Residue changes in a nanobody directed at the lysine N-acyltransferase MbtK

The target is MbtK, a mycobacterial lysine N-acyltransferase that takes part in making the siderophore mycobactin. The sequence modelled may be one domain of it.

Target sequence: MITWRRVTEADFPLLREWLARPHVARWWQQDTSPEGVARDFGPAARGEEPFEDLMVLLDGTPVALVQRSRFADCPAYADELAAQVALPEGAVTIDYLIGDPALTGQGLGPRIVRALVAATWTDHPGATAVVVPVNVANRPSWRALEKAGLRRVGTADLDPDNPADGRDHYVYRVDRPSGSDGRQAATGPA

The binder is a nanobody of 121 residues, and it is the first baseline.

Starting binder sequence: DVQLQESGGGSVQAGGSLTLSCTASGLVYRINRMGWYRQAPGKERELIATILSNGNIYYKDSVQGRFIITRDNTGDNTKSTVTLQMNRLKPEDTAVYYCNTRSRNFLYETWGQGTRVTVSS

Here is the predicted structure of the unmutated complex.
Amino acid sequence: MITWRRVTEADFPLLREWLARPHVARWWQQDTSPEGVARDFGPAARGEEPFEDLMVLLDGTPVALVQRSRFADCPAYADELAAQVALPEGAVTIDYLIGDPALTGQGLGPRIVRALVAATWTDHPGATAVVVPVNVANRPSWRALEKAGLRRVGTADLDPDNPADGRDHYVYRVDRPSGSDGRQAATGPA
Amino acid sequence: DVQLQESGGGSVQAGGSLTLSCTASGLVYRINRMGWYRQAPGKERELIATILSNGNIYYKDSVQGRFIITRDNTGDNTKSTVTLQMNRLKPEDTAVYYCNTRSRNFLYETWGQGTRVTVSS
């Protein structure tokens, strides 16, 4: 059972452990000291920034971090991406990490992405699409997006999170389902 | 917010050295990465060096061994200064050099105005 809640400061020791692990640190280039994690995650945890850091739980156990952001809150990033691929008004992005390396490669990533994409339509009524750039070198990440039902809509030349990587990113997208007004083909017994 | 002050550019003959400086002020505590990009005439802007708040450094291969980035969060914790010492300069290092600062996830990203470096043969 996949559930989630907002990250709080009580989570920071666990996040430090996850961020320092090689399979995470390869992609998430961050200062993993207590001061670094407090700087990078504290403002959102205190409600001072519009970003969402979500602790994902599997059967009540913390297993993953999801970051969810509206592109409207990241205008420089949104402008750079929109110059290269279609970026609809109301687009939201996600990124995630799985804390335990033993849980990677077992279908957990696609399950988390599917759950958070579905939740986004409720959590953000103005969201029109989920759009996710992923470095082409990060095959496990972009394979998980494909398995979760996002489609590749192009490539973009963007700064990588790890500056040693190339600049090519695949861009993945899924649109809000069109039946949002409650009227679909039929609403009752045929 | 973050404001940047850049200095140190100019003209030098090949083999010479220059030092660029960039001081960030304002919401400095939000910055986890500082670095330098450059843009040569007719080319795309390229990342050449970064330094994280924990001291981790990246250099592009073309400058590795010639350029030295350092970061100093001196004084009263209201400023952070990054310095790029550029040694053994070559004509192909001629470019406008831009200081860049950012927080995680692109929320706070600031670019300097650019500092011209000209290396003549």

Both chains are numbered sequentially from their first residue, so the binder numbers do not follow an antibody scheme. All structures and binding outcomes here are computed by a structure prediction model; no assay has tested them.

The site on the target is strongly acidic. D31, D40, E49, E52, D53, D73, E80, D95, D159 and D161 lie in or around it, with R39 and R167 as basic exceptions. Between the charges are less polar surfaces: F51, C74 and Y77 in one area, P163 and A164 in another. In the starting model, binder CDR1 places R30 in a salt bridge with target E49. CDR2 sets S53 and N54 near D31 and Y58 against P163 and A164. In CDR3, R104 pairs with D53, N105 hydrogen-bonds to Q67, F106 lies on Y77, L107 lies on F51, and E109 sits close to D159, which has the same charge.

Trial 1 combines S53->L in CDR2 with N105->S in CDR3. S53 hydrogen-bonds to target D31 and R39, and N105 to Q67. By the model, the double mutant is far less likely to bind, and the baseline is unchanged. The prediction gives no reliable placement for either new side chain. Leucine cannot replace the hydrogen bonds of S53, which may contribute, but the two mutations are not separated.

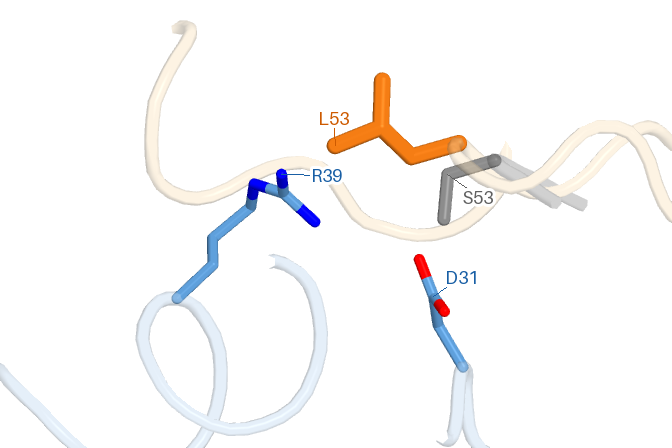
S53->L near target residues D31 and R39, with the old side chain in gray, the new one in orange and the target in blue. These views use one predicted model apiece and draw its polar contacts as dashes; the text follows the consensus of the predictions, so the two can differ.

Trial 2 makes the single mutation N105->Y, at the CDR3 position that hydrogen-bonds to target Q67. The change is predicted to be advantageous, and Y105 enters the baseline. The tyrosine gives up the hydrogen bond and lies against F51 and Q67 instead. The likely gain is aromatic contact with F51, which the small polar asparagine does not make.

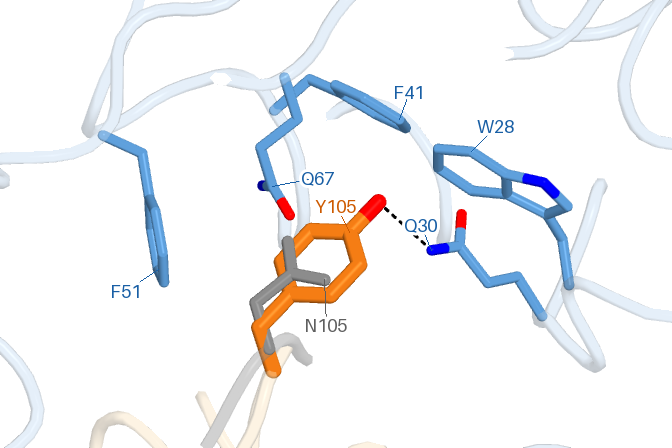
N105->Y with target residues W28, Q30, F41, F51 and Q67.

Trial 3 joins Y58->H in CDR2 with R104->K and Y108->A in CDR3. Y58 covers P163 and A164 and hydrogen-bonds to the backbone of P163; R104 pairs with D53, contacts D40 and F41, and hydrogen-bonds to the backbone of D40; Y108 only grazes E49. The combination is predicted to be strongly deleterious and is not kept. H58 still covers P163 and A164, and K104 still pairs with D53, but both backbone hydrogen bonds are gone, A108 has no lasting contact, and the binder shifts on the target. The lost hydrogen bonds may matter, though the trial cannot say which mutation does the harm.

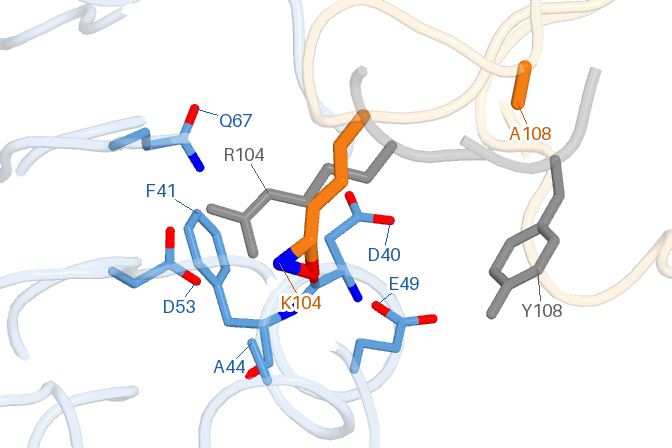
R104->K and Y108->A near target residues D40, F41, A44, E49, D53 and Q67.

Trial 4 tests N54->Y alone. N54 is a CDR2 residue resting on target D31. The mutant is far less likely to bind, by the model, so N54 stays in the baseline. Y54 reaches both Q30 and D31, yet the binder moves, and S53 loses its hydrogen bond to D31 while framework residues Y37 and L47 lose contacts with D159 and P163. A plausible reading is that the larger side chain displaces its neighbours.

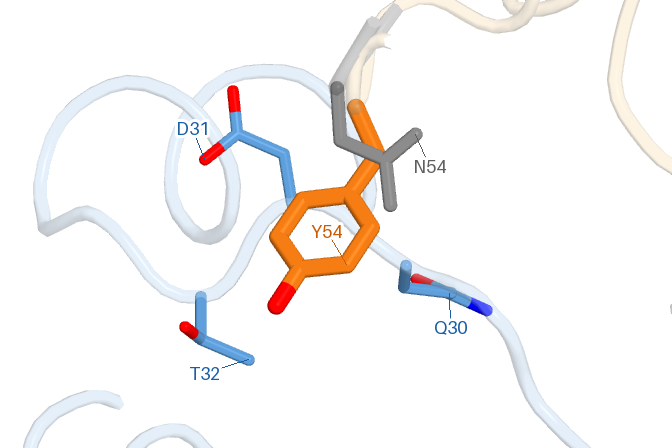
N54->Y near target residues Q30, D31 and T32, with the old binder laid onto the new pose.

Trial 5 replaces Y108, the CDR3 tyrosine at the edge of target E49, with histidine. The Y108->H mutation is predicted to be deleterious, and the baseline stands. H108 now lies on F51, which looks like a gain in contact, so the contacts do not explain the result.

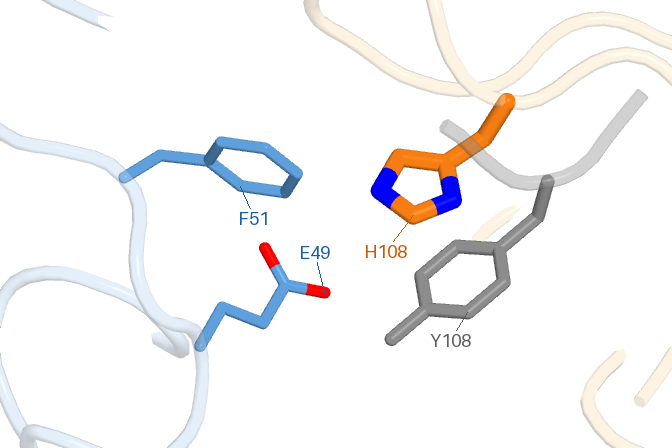
Y108->H with target residues E49 and F51.

Trial 6 changes three CDR3 residues: R104->K, L107->V and Y108->F. R104 has the salt bridge to D53 and the hydrogen bond to the backbone of D40, L107 rests on E49 and F51, and Y108 touches E49 lightly. By the model the triple mutant is less likely to bind, and it is set aside. K104 hydrogen-bonds to Q30 but no longer pairs with D53, V107 keeps only F51, and F108 makes no stable contact. The weaker pairing with acidic D53 is a reasonable suspect, not an isolated cause.

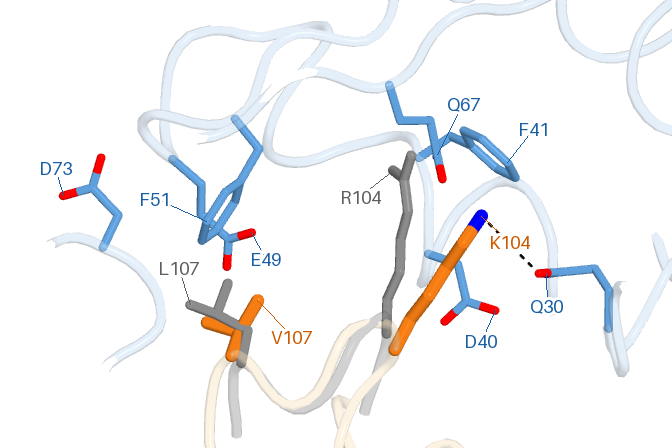
R104->K and L107->V with target residues Q30, D40, F41, E49, F51, Q67 and D73.

Trial 7 is the single mutation L52->F in CDR2, where the leucine lies at the margin of target Q29. The outcome is predicted to be strongly damaging, and L52 remains. F52 contacts both Q29 and P163, and R33 gains a hydrogen bond to the backbone of D161. The model therefore shows more contact and a worse prediction, and the contacts offer no explanation.

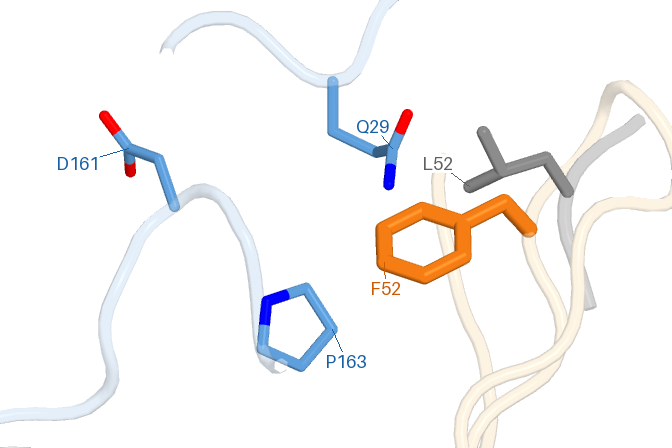
L52->F with target residues Q29, D161 and P163.

Trial 8 brings together Y58->V, Y105->Q and L107->Y. Y58 sits over P163 and A164, Y105 over F51 and Q67, and L107 over E49 and F51. The set is predicted to be deleterious, and the baseline does not change. V58 keeps P163 only; Q105 turns to Q30, Q67, D40 and F41; Y107 reaches F51, S69, C74, Y77 and T93. The binder also shifts, and R104 loses its salt bridge with D53. That lost charge pairing may outweigh the new contacts, but no single mutation can be blamed.

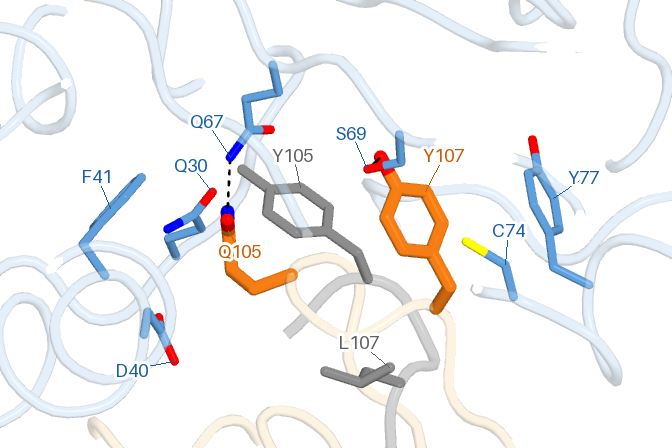
Y105->Q and L107->Y near target residues Q30, D40, F41, Q67, S69, C74 and Y77.

Trial 9 returns to CDR2 with S53->G, removing the side chain that hydrogen-bonds to target D31 and R39. The mutant is less likely to bind, by the model, and S53 is retained. G53 only brushes D31, and R102 loses its salt bridge with D159. Since glycine has no side chain to form the hydrogen bonds, their loss is a likely part of the cause.

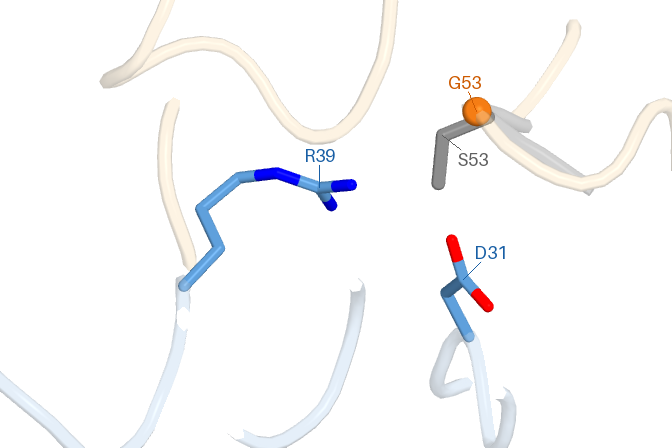
S53->G with target residues D31 and R39.

Trial 10 makes the mutation Y58->F, which removes one hydroxyl from the residue that covers P163 and A164 and hydrogen-bonds to the backbone of P163. The change is predicted to be neutral, and Y58 is kept. F58 holds both packing contacts without the hydrogen bond, which suggests that the ring matters more here than the hydroxyl.

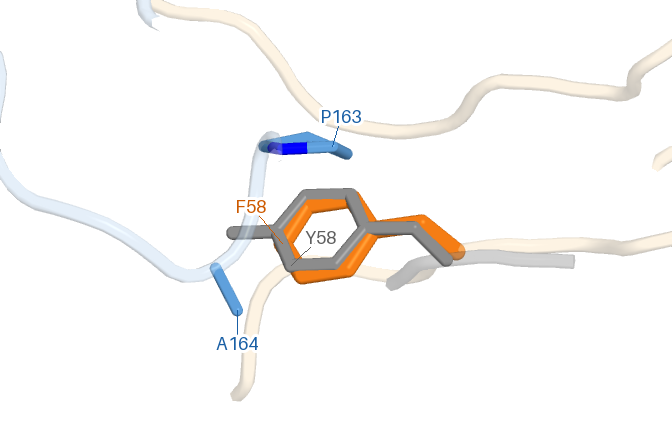
Y58->F with target residues P163 and A164.

Trial 11 pairs R30->V in CDR1 with Y108->F in CDR3. R30 rests on P43 and forms a salt bridge with E49, the same target residue that Y108 lightly touches. The pair is predicted to be strongly damaging and is not carried forward. Neither new side chain is placed reliably. Valine cannot pair with the charge of E49, which is a likely factor, although Y108->F is present as well.

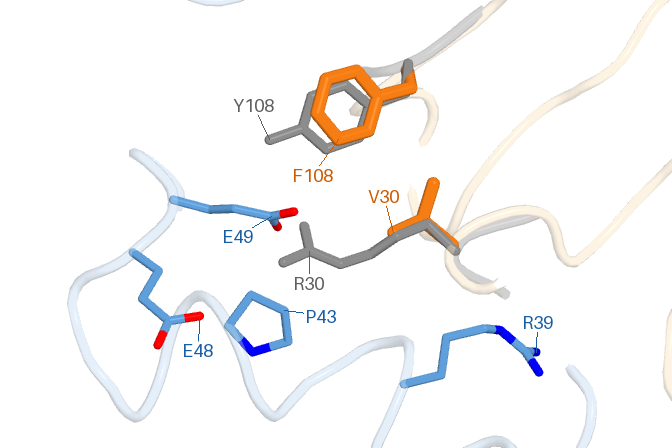
R30->V and Y108->F near target residues R39, P43, E48 and E49, with the variant laid onto the earlier design's pose.

Trial 12 alters two CDR3 positions, L107->R and E109->K. L107 rests on E49 and F51, while E109 lies near D159, a residue of like charge. The double mutant is more likely to bind, by the model, and becomes the baseline. R107 pairs with D53, hydrogen-bonds to S69 and contacts F51 and C74; K109 pairs with E80 and D159. Two positive side chains facing an acidic surface are a natural explanation, but the share of each is unknown.

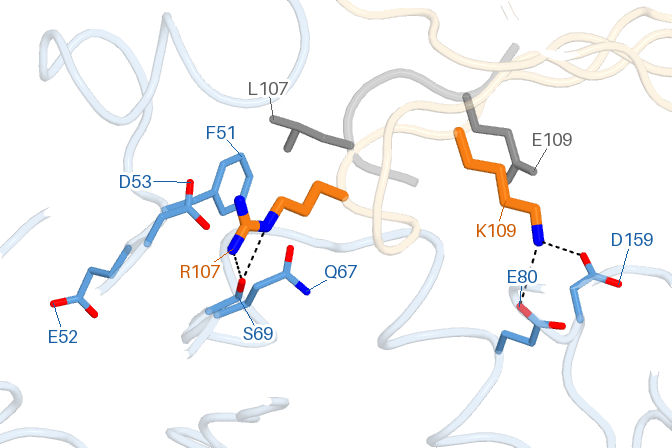
L107->R and E109->K with target residues F51, E52, D53, Q67, S69, E80 and D159.

Trial 13 consists of S53->R, Y58->I and R107->V. S53 hydrogen-bonds to D31 and R39, Y58 covers P163 and A164, and R107 has the contacts just described. Together the mutations are predicted to be strongly deleterious, and the baseline is left as it was. R53 comes close to the like charge of R39, I58 loses A164, and V107 keeps F51 and C74 but not the salt bridge or the hydrogen bond. Poorer charge matching at 53 and 107 fits the result, without showing which position dominates.

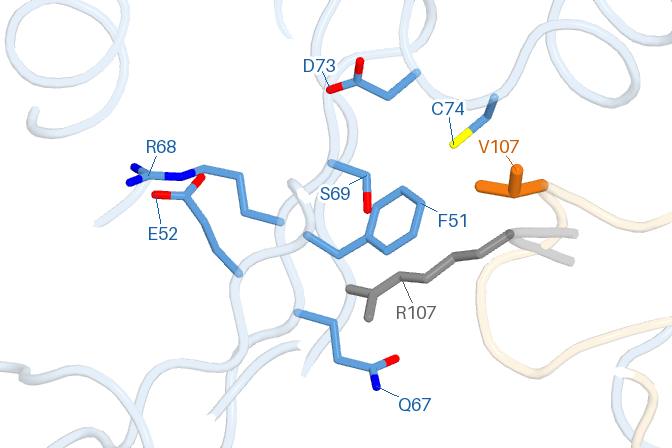
R107->V with target residues F51, E52, Q67, R68, S69, D73 and C74.

Trial 14 introduces I31->R, R107->K and Y108->V. The backbone of I31 hydrogen-bonds to R39, R107 pairs with D53, and Y108 now hydrogen-bonds to E49 and rests on E49 and F51. This variant is far less likely to bind, by the model, and is rejected. R31 pairs with D31 and E35 but sits near the like charge of R39; K107 moves to Y77 and D161; V108 has no steady contact; and the binder shifts. Positive charge is kept at 107 and added at 31, so charge alone does not account for the loss.

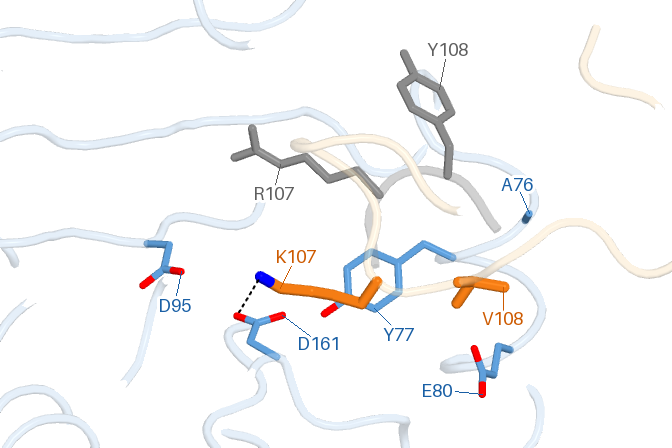
R107->K and Y108->V near target residues A76, Y77, E80, D95 and D161, with the old binder laid onto the new pose.

Trial 15 trims three side chains: Y29->L and I31->V in CDR1, and Y58->V in CDR2. Y29 lies on P43, the backbone of I31 hydrogen-bonds to R39, and Y58 covers P163 and A164. The result is predicted to be strongly damaging, and all three residues stay. L29 and V31 make only marginal contact with R39, and V58 loses A164. Smaller side chains probably cover the target less well, but the effects are not separable.

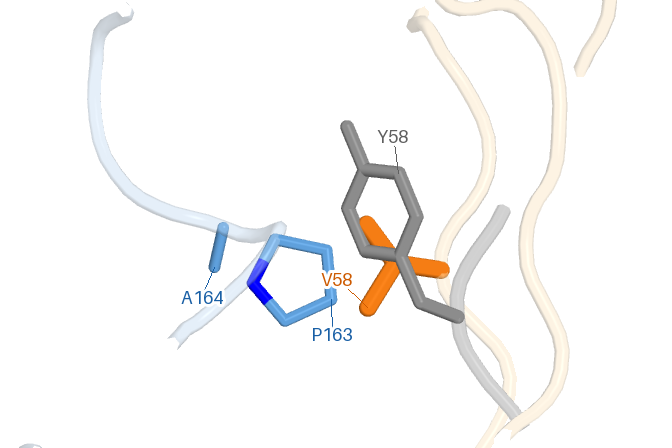
Y58->V with target residues P163 and A164.

Trial 16 rewrites part of CDR3 with Y105->R, F106->P and Y108->V. Y105 now touches Q67, T93 and D95 and hydrogen-bonds to the backbone of I94; F106 lies on Y77 and D159; Y108 contacts E49 and F51. The combination is predicted to be beneficial, and it becomes the baseline. The binder shifts, R105 pairs with D53 and rests on F51, P106 meets F51 and C74, and V108 makes no steady contact. The new salt bridge is a plausible source of the gain, though the three mutations are untested apart.

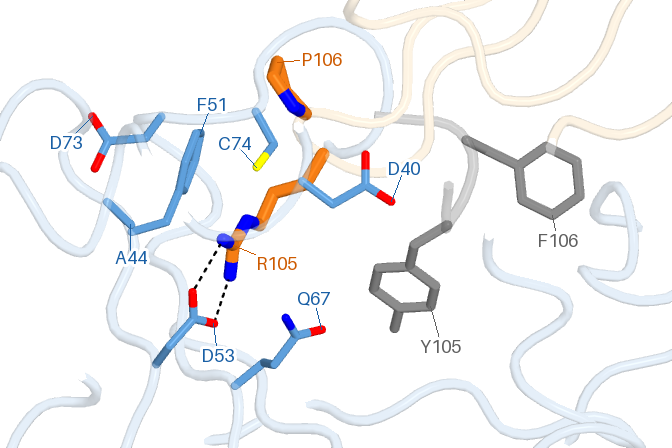
Y105->R and F106->P near target residues D40, A44, F51, D53, Q67, D73 and C74, with the old binder laid onto the new pose.

Trial 17 applies R105->N and K109->S. R105 pairs with D53 and rests on F51, while K109 pairs with E80 and D159. The double mutant is far less likely to bind, by the model, and both basic residues remain. N105 barely meets Q67, and S109 keeps a hydrogen bond to D159. Removing two positive charges from an acidic site is the likely reason.

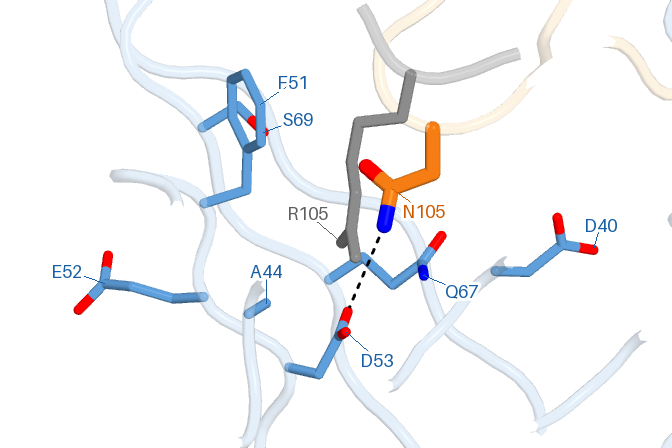
R105->N with target residues D40, A44, F51, E52, D53, Q67 and S69.

Trial 18 combines R33->F in CDR1, L52->I in CDR2 and R105->S in CDR3. R33 hydrogen-bonds to the backbone of P160, L52 touches Q29 and P163, and R105 has its contacts with D53 and F51. The triple mutant is predicted to be strongly deleterious, and the baseline holds. F33 rests on D161 and P163, I52 keeps both contacts of L52, and S105 only grazes Q67. The lost charge pairing with D53 may contribute, as in trial 17, but R33->F is an equally open candidate.

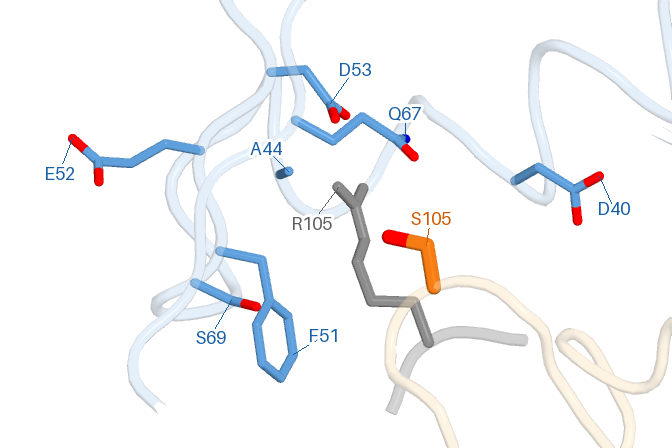
R105->S with target residues D40, A44, F51, E52, D53, Q67 and S69.

The best design is therefore the baseline set in trial 16. It differs from the starting binder by N105->R, F106->P, L107->R, Y108->V and E109->K, and it is far more likely to bind than the start, by the model.

Final binder sequence: DVQLQESGGGSVQAGGSLTLSCTASGLVYRINRMGWYRQAPGKERELIATILSNGNIYYKDSVQGRFIITRDNTGDNTKSTVTLQMNRLKPEDTAVYYCNTRSRRPRVKTWGQGTRVTVSS

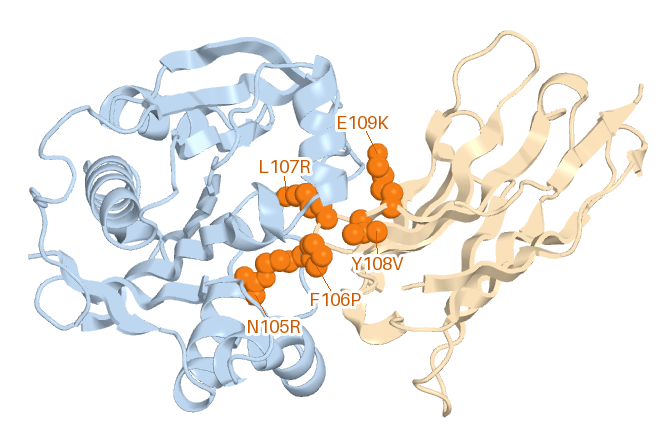
The whole final complex, with the target in pale blue, the binder in pale orange and the side chains that differ from the start as orange spheres.

What this target wants from a binder, as far as the predictions show, is positive charge spread over its acidic surface, supported by a few close-fitting neutral residues. In the final model, R105 pairs with D53, R107 and R102 with D161, K109 with E80 and D159, and R30 with E49. The predictions favor arginine at 105 and 107 and lysine at 109, although each arrived with other mutations. Position 105 also accepts tyrosine, a gain over asparagine when tested alone. At 107, even lysine appears only in a losing combination, so charge may not be sufficient there. R30, R33 and R104 are best left alone, since every variant that changes them does worse, always alongside other mutations.

In CDR2, position 58 favors a tyrosine or phenylalanine ring against P163 and A164; histidine, valine and isoleucine occur only in losing combinations. L52 and N54 are best kept, as a larger aromatic residue at either is strongly damaging by itself in the model. S53 favors a small polar side chain: glycine alone is worse, and leucine and arginine fail in company. P106 and V108 belong to the best design, but their own contributions are unresolved. The predictions advise against removing basic residues that face the target's acids, placing an acid beside D159, and enlarging the CDR2 side chains at 52 and 54.